# Mutations in a nanobody designed against MopA

The target was the molybdenum-pterin-binding protein MopA from Thermodesulfobacteriota.

Target sequence: MSNKKFDMSGKLFIHMEDGKPLDFESIDLLEQVGIHGSIARTAREIGISYPKVWHTIDYLNRLSEKPLVVKSAGGRGGGGGTTLTEEGRKFLKRYRSIQRTHMRFIRQMEDRFFMK

Starting nanobody and first template, numbered sequentially: QVQLQESGGGLVQAGGSLRLSCTASGRISISYVMGWFRQAPGKDREFVAAIFWSNGISDNAGSVKGRFTISRDNAKNTVYLQMNSLKPEDTAVYYCAAQSSYYSVRPRGYAYWGQGTQVTVSS

The predicted pose of the binder on its target:
Amino acid sequence: MSNKKFDMSGKLFIHMEDGKPLDFESIDLLEQVGIHGSIARTAREIGISYPKVWHTIDYLNRLSEKPLVVKSAGGRGGGGGTTLTEEGRKFLKRYRSIQRTHMRFIRQMEDRFFMK
Amino acid sequence: QVQLQESGGGLVQAGGSLRLSCTASGRISISYVMGWFRQAPGKDREFVAAIFWSNGISDNAGSVKGRFTISRDNAKNTVYLQMNSLKPEDTAVYYCAAQSSYYSVRPRGYAYWGQGTQVTVSS
């Protein structure tokens, strides 16, 4: 028996100490910078302005007790750039765990809300 | 705005495997959730699997867990559904779908849809 009258969806925010929310997109930008090794390349690949990516990363880095990224020396022309620190990798690993749990929660609540 | 096109459907014997592809035209935002749904004749469209475009974190419906795997290739703007150990009950039109910012297991939560590809599993 299908129950089509209600469903669930969800969005998760992580709040920083200053009270401002970090949505999935901001944390995803950090992950993409780690993958591409460059703020400039990340901006090009995902179609977001360089200043927006830079400010998001700078904000995350300044509010963290330990830096989440560091810049490598000599980084013009794509040869150098931006590298996740160990703390940055730990932060993203925790985020991925939370994201998986959130997906499972939404699916399980959908099943329970309309199933016996 | 994104346009989705599925491919890879067809006829396969029970116990077999099939790989569906969904190619997006247009830019896929890093916040997108991509999904597969299926609809058998006379039945409601049901959730199969979903994946976050940005990092590949995924979830599957219980009915296909262990048999179907969703994956994506960001460079090719493509999402895949690997279907193993197929059963006649898997016979359906399979749809690729996309949404922004939310995770949902219901069709109503998805803004963009492909045309669908038929999968038929014979006994």
């Amino acid at each position: 028996m299908s129950n089509k009258k209600f469903d669930m969806s969800g969005k998760l925010f992580i709040h920083m100490e200053d009270g401002k929310p970090l949505d999935f997109e901001s944390i995803d930008l950090l992950e993409q910078v780690g993958i591409h090794g460059s703020i400039a390349r990340t901006a090009r690949e995902i179609g977001i302005s360089y200043p927006k990516v830079w400010h998001t990363i700078d904000y995350l880095n300044r509010l963290s007790e330990k830096p989440l990224v560091v810049k490598s020396a000599g980084g013009r022309g794509g040869g150098g750039g931006t590298t996740l620190t160990e703390e940055g990798r730990k932060f993203l690993k925790r985020y991925r765990s939370i994201q998986r749990t959130h997906m499972r929660f939404i699916r399980q609540m959908e099943d329970r809300f309309f199933m016996k | 705005q994104v346009q989705l096109q599925e491919s890879g459907g067809g006829l396969v014997q029970a116990g077999g495997s099939l790989r569906l592809s969904c190619t997006a035209s247009g830019r896929i935002s890093i916040s997108y959730v991509m999904g597969w749904f299926r609809q058998a004749p006379g039945k409601d469209r049901e959730f199969v699997a979903a994946i976050f475009w940005s990092n590949g974190i995924s979830d599957n419906a219980g009915s296909v867990k262990g048999r179907f795997t969703i994956s994506r290739d960001n460079a090719k703007n493509t999402v895949y559904l690997q279907m193993n150990s197929l059963k006649p009950e898997d016979t359906a039109v399979y749809y690729c779908a996309a949404q922004s910012s939310y995770y949902s297991v219901r069709p109503r939560g998805y803004a963009y849809w492909g045309q669908g590809t038929q999968v038929t599993v014979s006994s």

All structures and binding effects described here were computed, and none was measured.

## Round 1: I57N, Y103F, R108Y

Binder I57 lay against target R96, Q99 and R100, Y103 touched target M103 and I106 and made a backbone hydrogen bond with G10, and R108 formed a salt bridge with target D7. The variant greatly reduced predicted binding relative to the template. No reliable complex emerged, possibly because it gave up both a nonpolar contact and a charge pair.

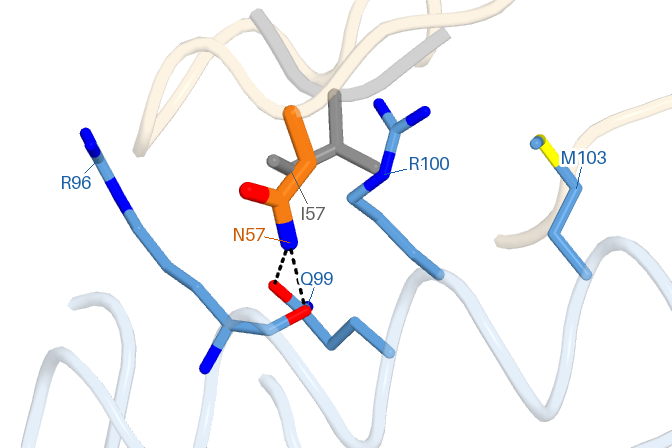
Binder I57N near target R96, Q99, R100 and M103, with the old side chain in gray, the new one in orange and target residues in blue. Dashes in these pictures mark polar contacts in a single prediction; the text follows the consensus of the predictions, so the two can differ.

## Round 2: S58T, S101A

Binder S58 grazed target M103, and S101 rested against target K11. With these mutations, the binder appeared in the model to bind far less tightly. Its placement became uncertain, which such modest contacts did not explain.

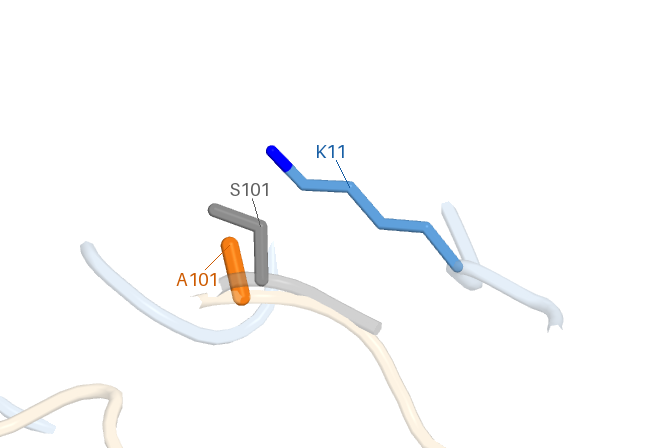
Binder S101A beside target K11.

## Round 3: D59N, S104D

Binder D59 touched target M103 and formed a salt bridge with R107, while S104 contacted target S9. Predicted affinity was severely compromised, and no binding mode was resolved. Neutralizing D59 may have cost the salt bridge, and the new aspartate may have been repelled by target E110.

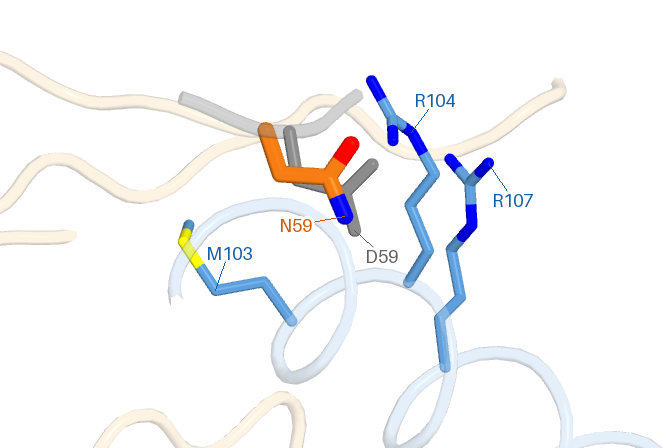
Binder D59N with target M103, R104 and R107.

## Round 4: R27K, S101F, Y103F

Binder R27 contacted target I46, S101 met target K11, and Y103 engaged target G10, M103 and I106. Once mutated, the binder was expected to bind much worse. The model gave no dependable arrangement, so the cause remained unclear.

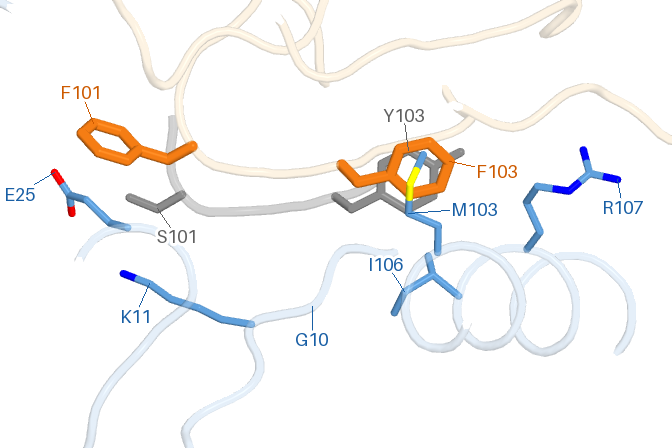
Binder Y103F and S101F with target G10, K11, E25, M103, I106 and R107.

## Round 5: I30L, S104T, V105T

Binder I30 touched target D28, L29 and I46, S104 touched target S9, and V105 lay against target R107 and E110. The variant improved predicted binding and became the template.

L30 retained the I46 contact. Both threonines hydrogen-bonded to target E110, T105 through its backbone as well, and T105 stayed against R107. Binder R106 traded its salt bridge with target E110 for one with D7 and reached F114, while Y103 lost its bond to target G10. Threonine resembles valine in shape but adds a hydroxyl, which plausibly suited the E110 carboxylate, although no mutation was tested alone.

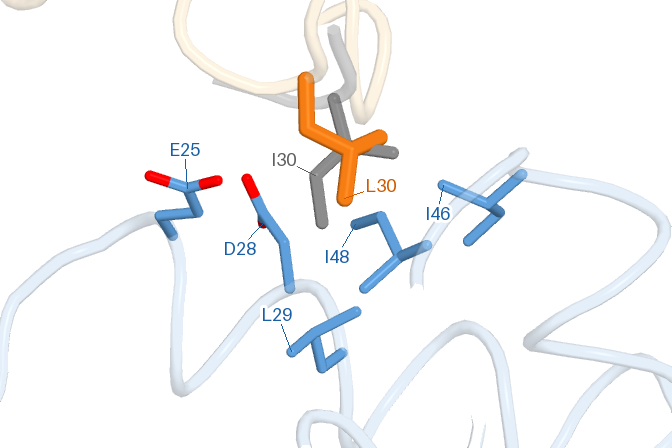
Binder I30L with target E25, D28, L29, I46 and I48.

## Round 6: R27Y, D59T

Binder R27 hydrogen-bonded to the backbone of target E45 and touched G47, and D59 still paired with target R107. With both replaced, modelled binding was far weaker. No convincing complex formed, perhaps because threonine could not supply the charge opposite R107.

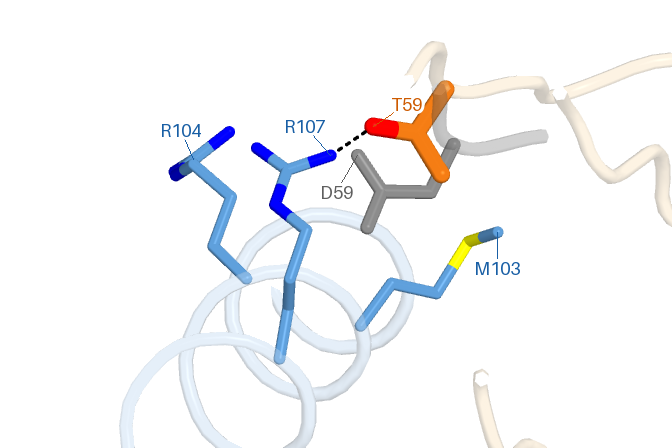
Binder D59T with target M103, R104 and R107.

## Round 7: S101A, T104S, T105G

Binder S101 only brushed target K11, while T104 and T105 bonded to target E110 and T105 also touched R107. Computed affinity was heavily compromised.

A101 still brushed K11, and S104 kept the E110 bond while adding contacts with target M8 and S9. G105 kept only its backbone bond to E110. Losing the T105 side chain, and making the CDR3 loop more flexible, may have outweighed the new contacts.

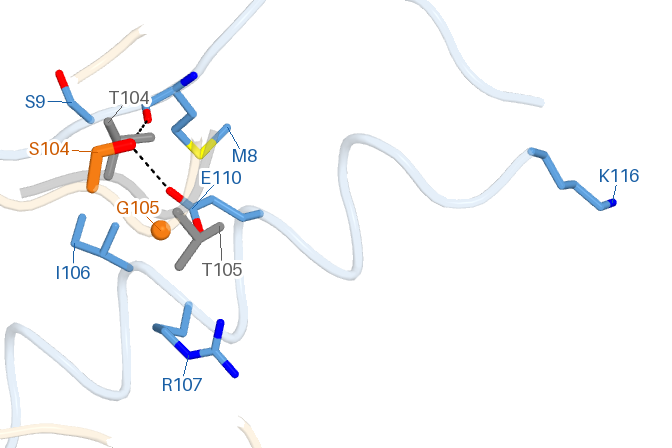
Binder T104S and T105G with target M8, S9, I106, R107, E110 and K116.

## Round 8: D59Y, Y102L, R106S

Binder D59 paired with target R107, Y102 contacted target S9, and R106 paired with target D7 and touched F114, close to the like charge of K116. The mutant was predicted to bind much worse and could not be placed reliably. The removal of charged partners, again including D59, was a possible cause.

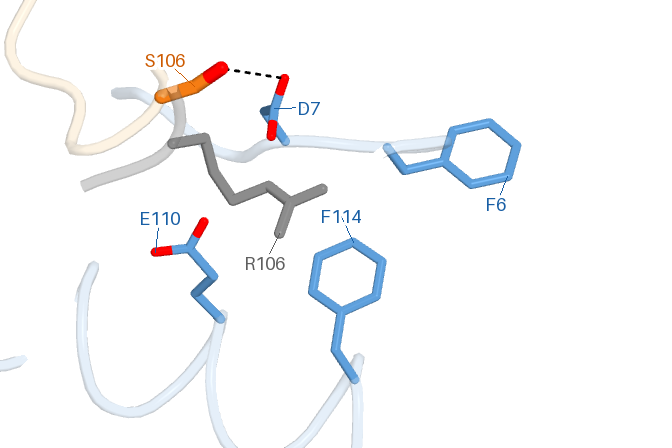
Binder R106S with target F6, D7, E110 and F114.

## Round 9: F52Y, T105Y

Binder F52 lay against target Q99 and M103, and T105 engaged target R107 and E110. The variant sharply reduced predicted binding. No trustworthy structure resulted, but the larger side chains may have crowded the target helix.

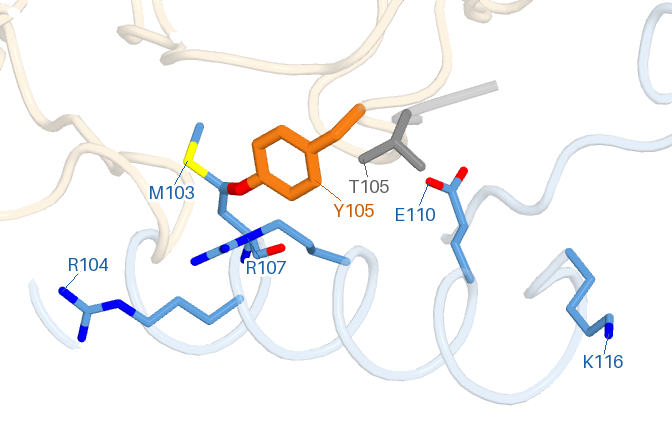
Binder T105Y with target M103, R104, R107, E110 and K116.

## Round 10: L30I, N55G, T104S

Binder L30 touched target I46, N55 hydrogen-bonded to target D28 and Q99, and T104 bonded to target E110. With these mutations, the binder appeared far less tightly bound in the prediction, and its position was unresolved. Two mutations merely restored starting residues, so suspicion fell on the loss of the N55 amide, though it was not isolated.

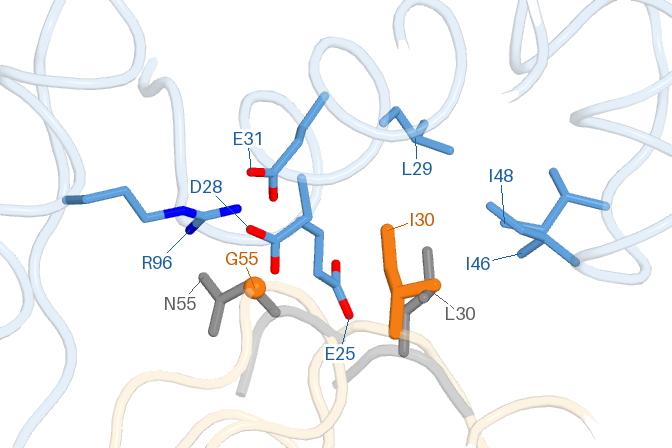
Binder L30I and N55G with target E25, D28, L29, E31, I46, I48 and R96.

## Round 11: F52L, I57V, Y102G

Binder F52 contacted target Q99 and M103, I57 contacted target R96, Q99 and R100, and Y102 touched target S9. Predicted affinity improved, and all three mutations entered the template.

L52 and V57 kept their predecessors' partners, while G102 made only glancing contact with target S9 and G10. Binder F47, N55 and D59 gained contacts with target R107, R96 and R104, respectively. Smaller side chains may have let the binder settle closer to the helix.

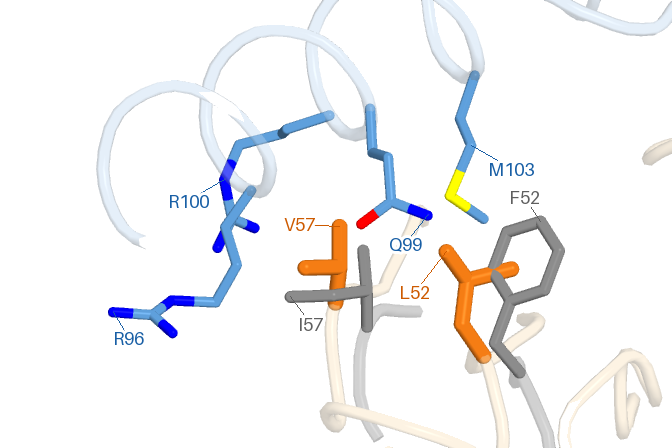
Binder I57V and F52L with target R96, Q99, R100 and M103.

## Round 12: V57I, T105G

Binder V57 rested on target R96, Q99 and R100, and T105 engaged target R107 and E110. This variant was expected to bind worse.

I57 kept the same partners, but G105 again retained only the backbone bond to E110. Despite some gains elsewhere, binder D59 lost contact with target M103 and R104, and N60 lost its backbone bond to target R107. As in round 7, the T105 side chain seemed to matter, though the bulkier isoleucine could have contributed.

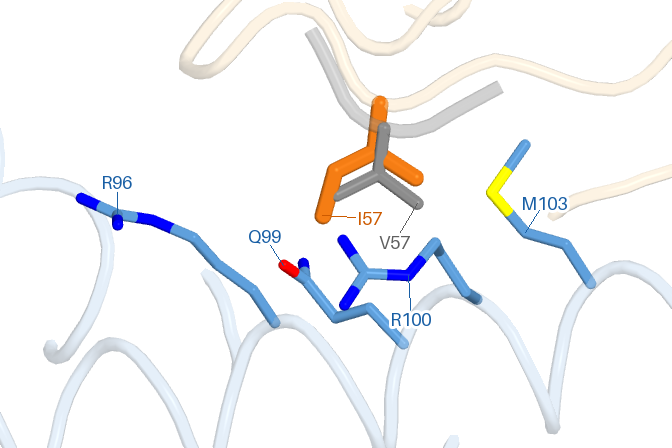
Binder V57I with target R96, Q99, R100 and M103.

## Round 13: R106E, R108V

Binder R106 and R108 both formed salt bridges with target D7. R106 also touched target F114, and R108 bonded to the backbone of target K4. The variant did essentially nothing to predicted binding and was not retained.

E106 paired with target K116 but approached the like charge of E110, and V108 lay against target K5 and F6. The new contacts may have offset the lost bridges, suggesting that neither arginine was indispensable.

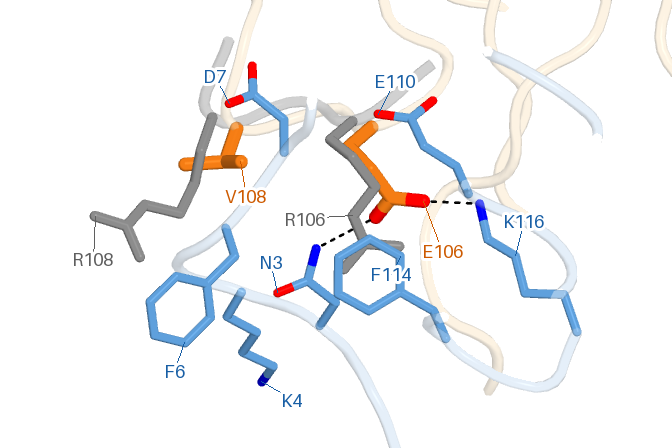
Binder R106E and R108V with target N3, K4, F6, D7, E110, F114 and K116.

## Round 14: V57W, D59E, R106Y

Binder V57 touched target R96, Q99 and R100, D59 paired with target R107, and R106 engaged target D7 and F114. With these mutations, computed binding was much weaker, and no credible complex was found. Tryptophan may have been too large for a site that had accommodated valine and isoleucine.

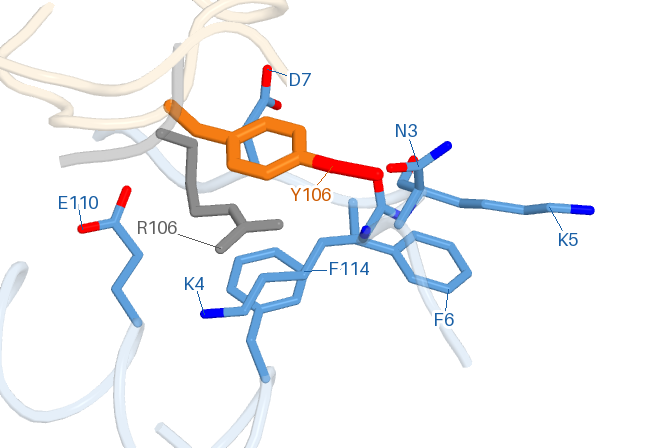
Binder R106Y with target N3, K4, K5, F6, D7, E110 and F114.

## Round 15: S101Q, Y103I

Binder S101 had no consistent target contact, and Y103 lay against target M103 and I106. Predicted affinity was about the same, and the template stood.

Q101 made a backbone hydrogen bond to target S9. I103 kept the nonpolar contacts, added target H102 and restored the backbone bond with G10. An aromatic ring therefore seemed unnecessary here.

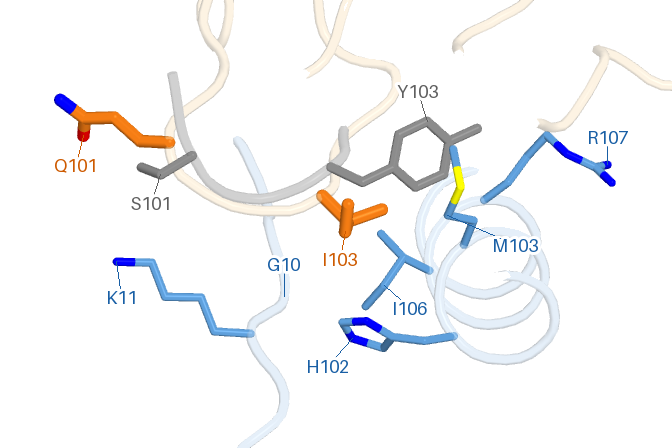
Binder Y103I and S101Q with target G10, K11, H102, M103, I106 and R107.

## Round 16: S54G, G102V

Binder S54 hydrogen-bonded to target D28 and, through its backbone, to Q32, while G102 grazed target S9 and G10. The mutant was predicted to bind better and became the template.

G54 kept the Q32 bond, and binder N55 took over bonding to D28 while losing contact with target R96. V102 settled against S9, and binder V57 reached target M103. Glycine may have eased the CDR2 turn while valine filled space near S9, but their effects were not separated.

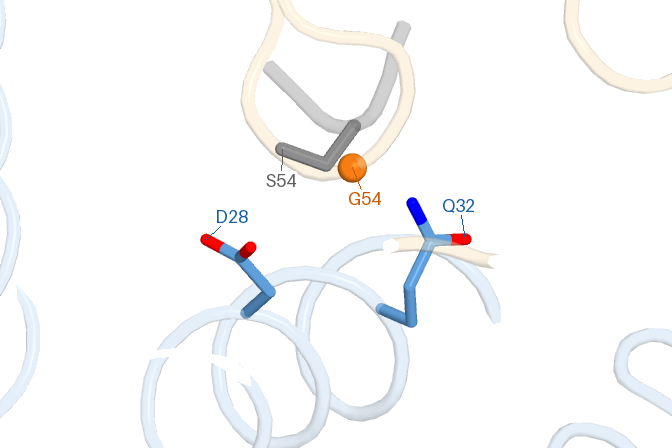
Binder S54G with target D28 and Q32.

## Round 17: R27K, D59E, R108T

Binder R27 bonded to the backbone of target E45 and touched I46 and G47, D59 paired with target R107, and R108 paired with target D7. The variant reduced predicted binding.

K27 kept only the E45 bond, and T108 replaced the D7 salt bridge with a hydrogen bond. E59 preserved the aspartate's contacts, but binder F47 lost target R107. Several small losses probably added up.

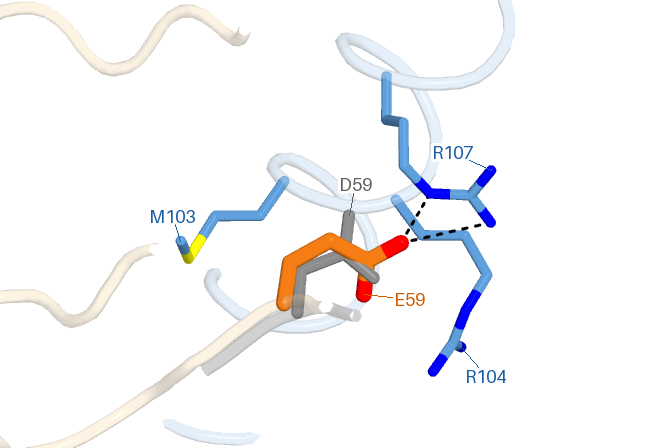
Binder D59E with target M103, R104 and R107.

## Final design and target preferences

The best design came from round 16 and carried I30L, F52L, S54G, I57V, Y102V, S104T and V105T. It was predicted to bind far better than the starting nanobody, with moderate confidence in the modelled interface.

Final sequence: QVQLQESGGGLVQAGGSLRLSCTASGRISLSYVMGWFRQAPGKDREFVAAILWGNGVSDNAGSVKGRFTISRDNAKNTVYLQMNSLKPEDTAVYYCAAQSSVYTTRPRGYAYWGQGTQVTVSS

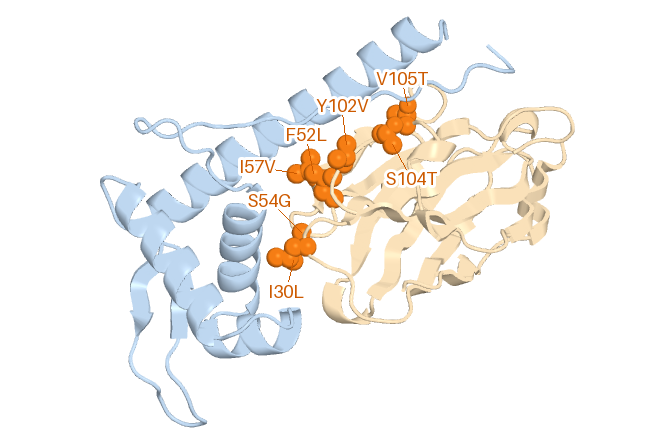
The final complex, with the target in pale blue, the binder in pale orange and side chains that differ from the start as orange spheres.

The target helix running from R96 to E110 carried much of the interface. The predictions favored compact nonpolar residues at binder positions 52 and 57 against target Q99 and M103, aspartate at 59 opposite target R107, and threonines at 104 and 105 bonding to target E110. Binder position 103 accepted tyrosine or isoleucine against target M103 and I106.

Around this core, they favored binder R27 and L30 near target I46, G54 and N55 at target Q32 and D28, and valine at 102 beside target S9. Binder positions 106 and 108 tolerated a joint change in charge.

The predictions argued against replacing binder D59, removing the side chain at 55 or 105, and placing large aromatics at 57 or 105. Because mutations were always combined, these preferences remained inferences.